# Antibody substitutions against a bacterial DUF2442 domain-containing protein

Target, a bacterial DUF2442 domain-containing protein: MLRPTAISVTVQKDYTLKVIFNNGETKIFDVKPYIKGSWYSRLKDFSYFSLAKADGFTVIWPDGQDICPDELYYNSVPV

Starting antibody Fv, numbered sequentially along each chain: VH: QVQLVQSGAEVKKPGASVKVSCKAFGYYFLYYYIHWVRQAPGQGLEWVGWIKAYRGRTNYAQKFQGRVTMTRDTSISTAYMELSRLRSDDTAVYYCARGKPPRSGLDIWGQGTMVTVSS VL: DIQMTQSPSSVSASVGDRVTIACRASESIEDELNWYQQRPGKAPQLLIYAASSLQSGVPSRFSGSGSGTDFTLTINSLQPEDFATYYCQQDYSQNLTFGGGTKLEIK

All structures here were modelled, and every binding outcome is a prediction drawn from them rather than a measurement.

## Heavy-chain Tyr28 to Asn and Lys100 to Gly

Changing heavy-chain Tyr28 to Asn and Lys100 to Gly was predicted to weaken binding. In CDR-H1, Tyr28 had lain against the target's N-terminus and hydrogen-bonded to its Met1 backbone. In CDR-H3, Lys100 had touched target Cys68 and formed a salt bridge with target Glu71. The shorter replacements probably gave up these contacts, but the variant could not be placed reliably. The starting design remained the parent sequence.

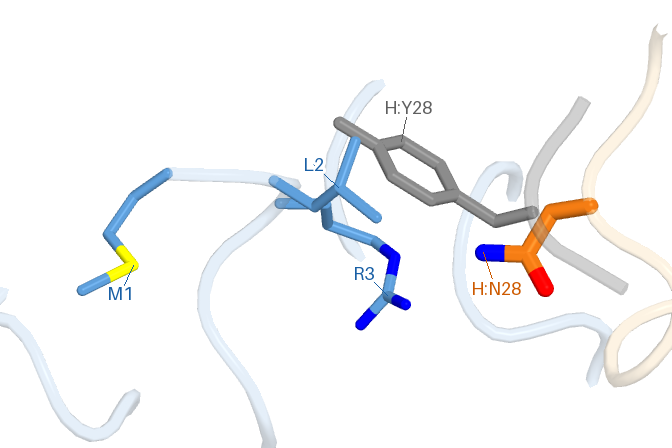
Heavy-chain Tyr28 to Asn beside target Met1, Leu2 and Arg3, with the old side chain gray, the new one orange and the target's residues blue. Each close-up shows one of several predicted models, with close polar atoms joined by dashes; the text follows the consensus of the predictions, so the two can differ.

## Heavy-chain Arg55 to Tyr

With heavy-chain Arg55 changed to Tyr in CDR-H2, computed binding went up. Arginine had formed a salt bridge with target Asp55. Tyrosine hydrogen-bonded to that same aspartate and also rested against target Ile60. A ring bearing a hydroxyl seemed to suit a patch that was both acidic and hydrophobic, and the substitution joined the parent sequence.

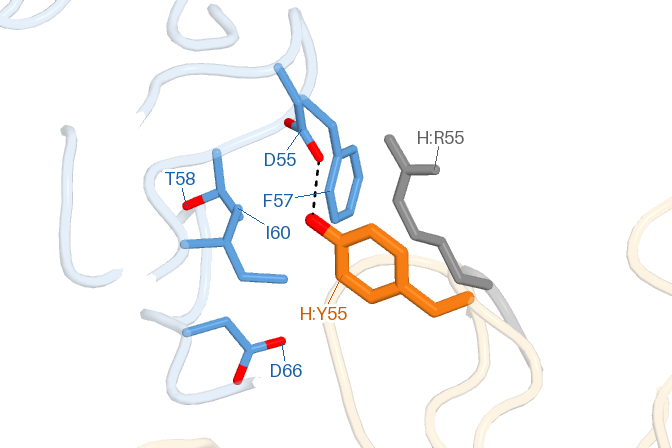
Heavy-chain Arg55 to Tyr near target Asp55, Phe57 and Ile60.

## Heavy-chain Tyr54 to Thr

Next door, heavy-chain Tyr54 to Thr brought a large predicted loss. The tyrosine had leaned on target Phe57, an aromatic pairing that a small, branched threonine could hardly reproduce. No dependable pose emerged to confirm that explanation, but as the only substitution, this one accounted for the loss. The tyrosine stayed.

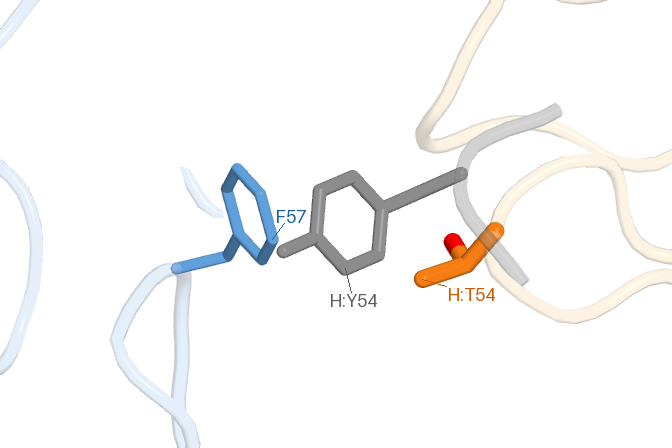
Heavy-chain Tyr54 to Thr beside target Phe57.

## Heavy-chain Lys100 to Arg; light-chain Asp31 to Ala

Combining heavy-chain Lys100 to Arg with light-chain Asp31 to Ala made predicted binding stronger. Arginine preserved the contact with target Cys68 and the salt bridge to target Glu71, while alanine in CDR-L1 gave up a salt bridge to target Lys36.

Heavy-chain Arg103 also left target Lys36, a like charge, and paired with target Glu71. Better charge matching may have outweighed the lost bridge, though neither substitution was tested alone. Both were carried forward.

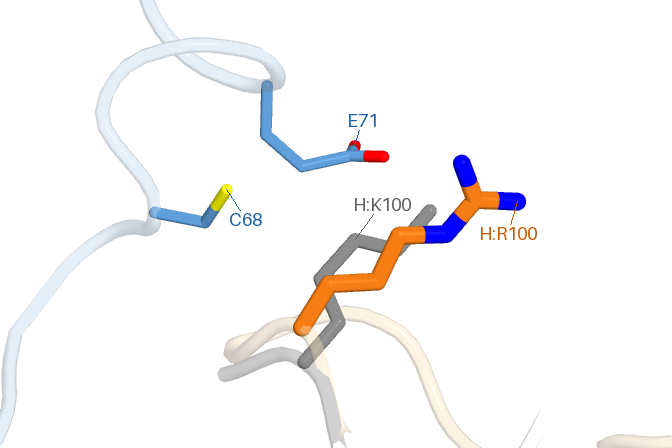
Heavy-chain Lys100 to Arg with target Cys68 and Glu71.

## Heavy-chain Tyr28 to Trp, Tyr33 to Arg and Arg103 to Leu

When heavy-chain Tyr28 became Trp, Tyr33 became Arg and Arg103 became Leu, computed binding went down sharply. Tryptophan still met target Arg3 but lost target Leu2. Arg33 replaced the tyrosine's packing and hydrogen bond at target Asp66 with a salt bridge, while uncharged Leu103 lost the bridge to target Glu71. The new charge pair apparently did not cover the losses, and the variant was dropped.

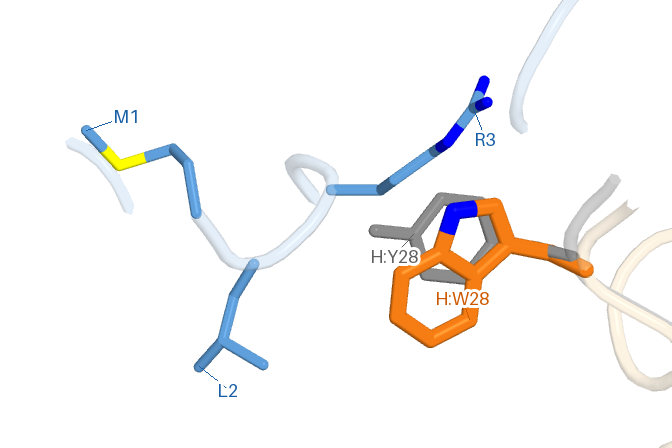
Heavy-chain Tyr28 to Trp near target Met1, Leu2 and Arg3.

## Heavy-chain Tyr32 to Asn and Arg103 to Glu

Heavy-chain Tyr32 to Asn together with Arg103 to Glu left predicted binding much weaker. Tyr32 had sat against target Cys68 and Asp70, hydrogen-bonding to the latter, whereas the shorter asparagine found no lasting partner. Glu103 lost the salt bridge to target Glu71 and only grazed target Lys36. Another carboxylate may have been unwelcome near this acidic stretch of the target. Neither substitution was kept.

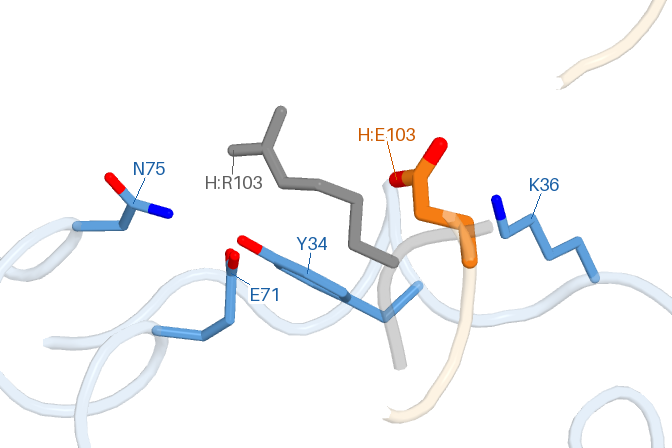
Heavy-chain Arg103 to Glu among target Tyr34, Lys36 and Glu71.

## Heavy-chain Leu30 to Phe and Arg103 to Gly; light-chain Tyr92 to Phe

Heavy-chain Leu30 to Phe and Arg103 to Gly, with light-chain Tyr92 to Phe, were predicted to weaken binding greatly. Leu30 had only brushed target Phe57, Arg103 had paired with target Glu71, and Tyr92 had lain over target Gly37 and Ser38. With no trustworthy pose, the effects of added bulk, lost charge and a missing hydroxyl could not be separated. The parent sequence stood.

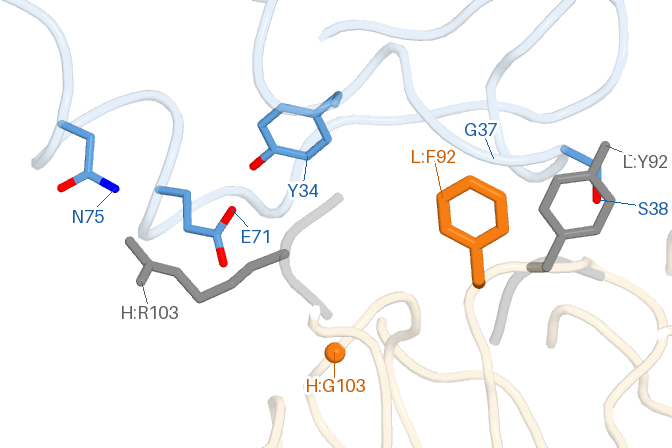
Light-chain Tyr92 to Phe and heavy-chain Arg103 to Gly with target Tyr34, Gly37, Ser38 and Glu71.

## Heavy-chain Tyr28 to Asn, Tyr32 to Phe and Pro101 to Asn

A variant carrying heavy-chain Tyr28 to Asn, Tyr32 to Phe and Pro101 to Asn showed a large predicted loss. Neither Asn28 nor Phe32 held on to the target, and phenylalanine had no hydroxyl to offer target Asp70. Pro101 had made a backbone hydrogen bond with target Cys68, but Asn101 touched target Trp39 instead.

The pose shifted, perhaps partly because CDR-H3 lost a rigid proline. Despite some new contacts, heavy-chain Tyr33 lost its hydrogen bond to target Asp66, and heavy-chain Arg100 its bridge to target Glu71. The variant was set aside.

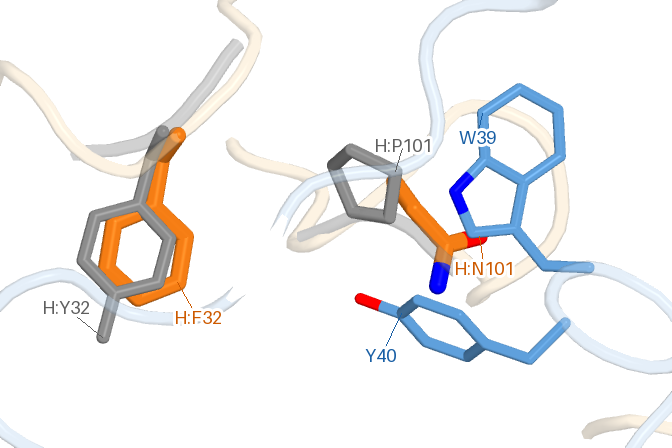
Heavy-chain Pro101 to Asn and Tyr32 to Phe with target Trp39 and Tyr40, the old binder laid onto the new pose.

## Heavy-chain Tyr55 to Met, Arg100 to Lys and Pro101 to Tyr

After heavy-chain Tyr55 was changed to Met, Arg100 to Lys and Pro101 to Tyr, predicted binding was far weaker. The pose was uncertain, but methionine lacked the hydroxyl suited to target Asp55, and a bulky Tyr101 may have disturbed the backbone bond to target Cys68. Lys100 had paired with target Glu71 in the starting design, making it a less obvious suspect. None was retained.

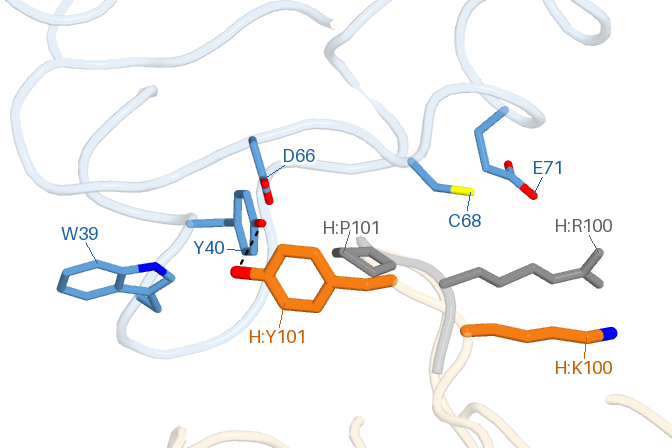
Heavy-chain Pro101 to Tyr and Arg100 to Lys near target Trp39, Asp66, Cys68 and Glu71.

## Light-chain Tyr92 to Arg

On its own, light-chain Tyr92 to Arg sent computed binding steeply down. This CDR-L3 tyrosine had covered target Gly37 and Ser38 while its backbone hydrogen-bonded to the serine. A flexible, charged side chain was plausibly a poor substitute for a flat ring against these small residues, although no reliable pose was available to check. The parent sequence kept its tyrosine.

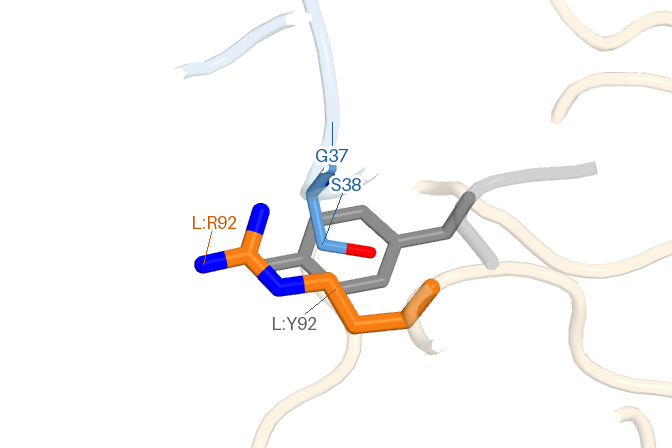
Light-chain Tyr92 to Arg beside target Gly37 and Ser38.

## Heavy-chain Tyr32 to Lys; light-chain Glu30 to Tyr

Pairing heavy-chain Tyr32 to Lys with light-chain Glu30 to Tyr produced a large predicted loss. Both original residues had made hydrogen bonds, Tyr32 to target Asp70 and Glu30 to the backbone of target Gly37. Lysine might have seemed a natural partner for the aspartate, but the complex was too uncertain to show whether they met. Both substitutions were discarded.

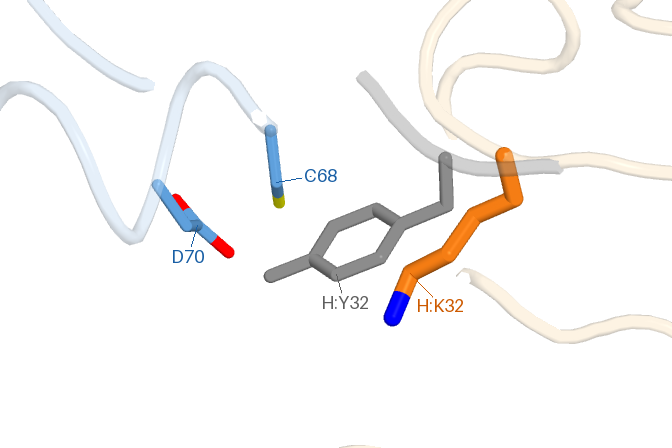
Heavy-chain Tyr32 to Lys with target Cys68 and Asp70.

## Heavy-chain Gly105 to Glu; light-chain Glu32 to Leu and Asn95 to Ser

Heavy-chain Gly105 to Glu, alongside light-chain Glu32 to Leu and Asn95 to Ser, was predicted to strengthen binding. Of these positions, only light-chain 32 steadily touched the target, where leucine, like glutamate before it, lay against target Lys36. It may have suited the lysine's hydrocarbon stem.

Elsewhere, heavy-chain Leu30, Tyr31 and Pro101 gained contacts with target Phe57, Thr5 and Cys68, respectively, while heavy-chain Arg103 lost its bridge to target Glu71. These scattered changes did not identify a cause. All three substitutions entered the parent sequence.

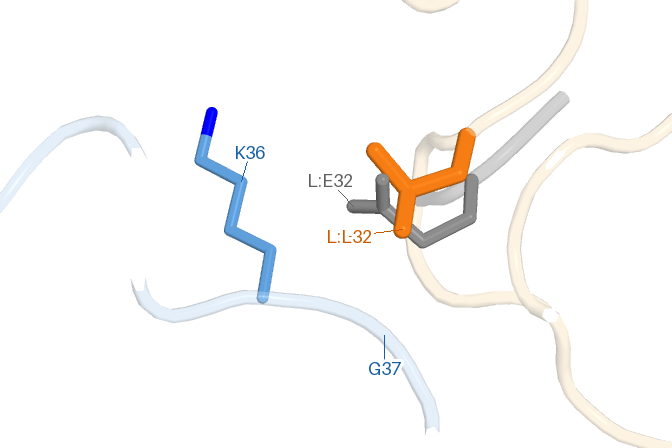
Light-chain Glu32 to Leu beside target Lys36 and Gly37.

## Heavy-chain Lys52 to Asn; light-chain Leu32 to Glu

Changing heavy-chain Lys52 to Asn while reverting light-chain Leu32 to Glu made predicted binding much weaker. Lys52 had formed a salt bridge with target Asp66 and a hydrogen bond to the backbone of target Gly64. The shorter, neutral asparagine only hydrogen-bonded to the aspartate, though heavy-chain Arg57 took over the bond to the glycine. Light-chain Glu32 still touched target Lys36. The lost salt bridge was a likely cost, but the reversion may have contributed, and neither change was kept.

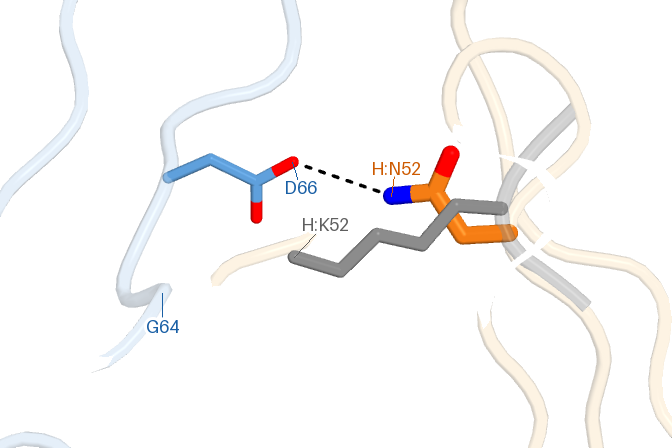
Heavy-chain Lys52 to Asn near target Gly64 and Asp66.

## Light-chain Tyr92 to Val

Light-chain Tyr92 to Val was predicted to weaken binding substantially. Valine preserved the backbone hydrogen bonds to target Ser38 and the contact with target Gly37, but no longer nestled against the serine. Heavy-chain packing at target Thr5, Asp66 and Ile67 also slipped. Backbone bonding alone thus appeared insufficient here, and the tyrosine remained.

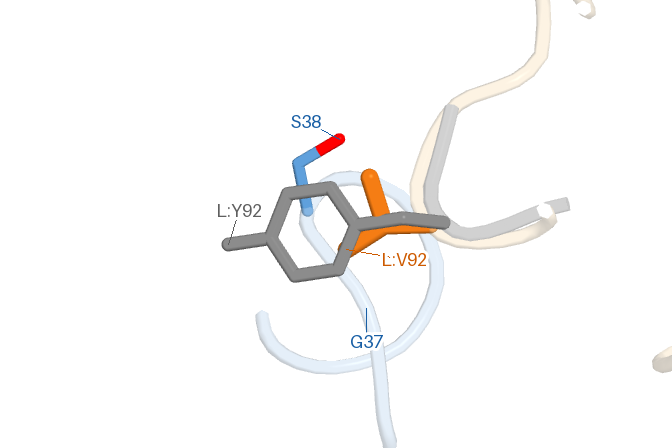
Light-chain Tyr92 to Val with target Gly37 and Ser38.

## Heavy-chain Tyr33 to Ile; light-chain Glu30 to Gln

With heavy-chain Tyr33 changed to Ile and light-chain Glu30 to Gln, computed binding went down. Isoleucine lost both the packing and the hydrogen bond at target Asp66, whereas glutamine maintained the bond to the backbone of target Gly37. That suggested the missing tyrosine was the greater cost, though removing the glutamate's charge could also have mattered. The parent sequence was unchanged.

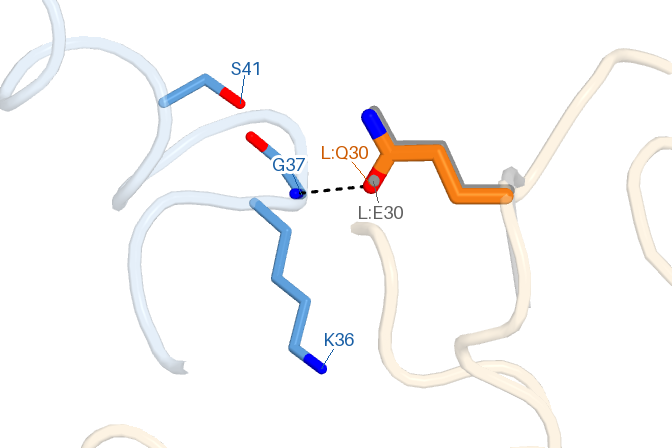
Light-chain Glu30 to Gln near target Lys36, Gly37 and Ser41.

## Heavy-chain Tyr31 to Phe and Arg100 to Gly

Heavy-chain Tyr31 to Phe plus Arg100 to Gly gave a large predicted loss. Phenylalanine stayed among target Arg3, Phe57, Pro69 and Asp70, but lost the hydrogen bond to the target's Arg3 backbone and the contact with its Thr5. Glycine gave up target Cys68 and the salt bridge to target Glu71. Either missing polar interaction could have contributed, and the variant was not adopted.

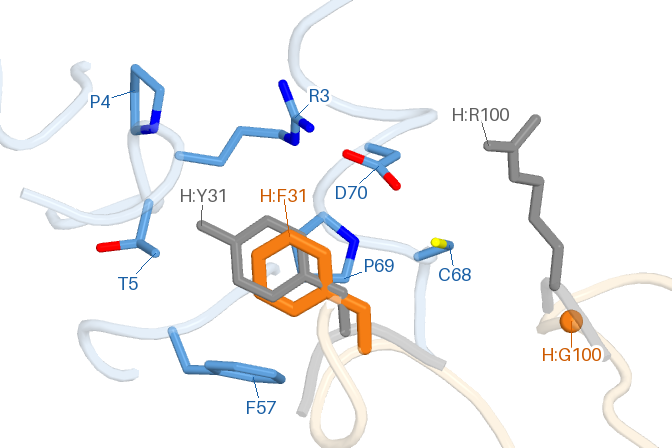
Heavy-chain Tyr31 to Phe and Arg100 to Gly among target Arg3, Thr5, Phe57, Cys68 and Asp70.

## The final design and what the predictions favored

The best design carried heavy-chain Arg55 to Tyr, Lys100 to Arg and Gly105 to Glu, with light-chain Asp31 to Ala, Glu32 to Leu and Asn95 to Ser. Its predicted binding was far stronger than the starting design's, and its interface was modelled with confidence.

Final sequence: VH: QVQLVQSGAEVKKPGASVKVSCKAFGYYFLYYYIHWVRQAPGQGLEWVGWIKAYYGRTNYAQKFQGRVTMTRDTSISTAYMELSRLRSDDTAVYYCARGRPPRSELDIWGQGTMVTVSS VL: DIQMTQSPSSVSASVGDRVTIACRASESIEALLNWYQQRPGKAPQLLIYAASSLQSGVPSRFSGSGSGTDFTLTINSLQPEDFATYYCQQDYSQSLTFGGGTKLEIK

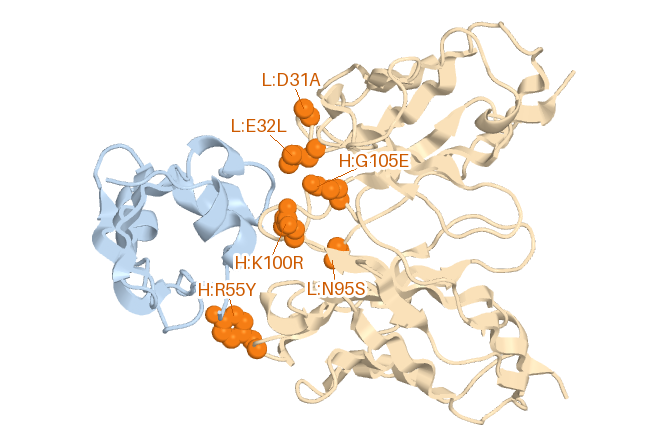
The whole final complex, with the target pale blue, the binder pale orange and side chains that differ from the start as orange spheres.

The predictions most clearly favored tyrosine at three positions tested alone: heavy-chain 54 against target Phe57, heavy-chain 55 at target Asp55 and Ile60, and light-chain 92 over target Gly37 and Ser38. Combined substitutions suggested that heavy-chain 31, 32 and 33 also suited tyrosine, which supplied both packing and hydrogen bonds at target Arg3, Asp70 and Asp66, respectively.

With the same caution, the predictions favored positive side chains at heavy-chain 52 and 100, facing target Asp66 and Glu71, proline at heavy-chain 101 beside target Cys68, and possibly leucine at light-chain 32. They argued against shrinking the contacting tyrosines, stripping their hydroxyls or trading them for charged residues, even beside a target aspartate.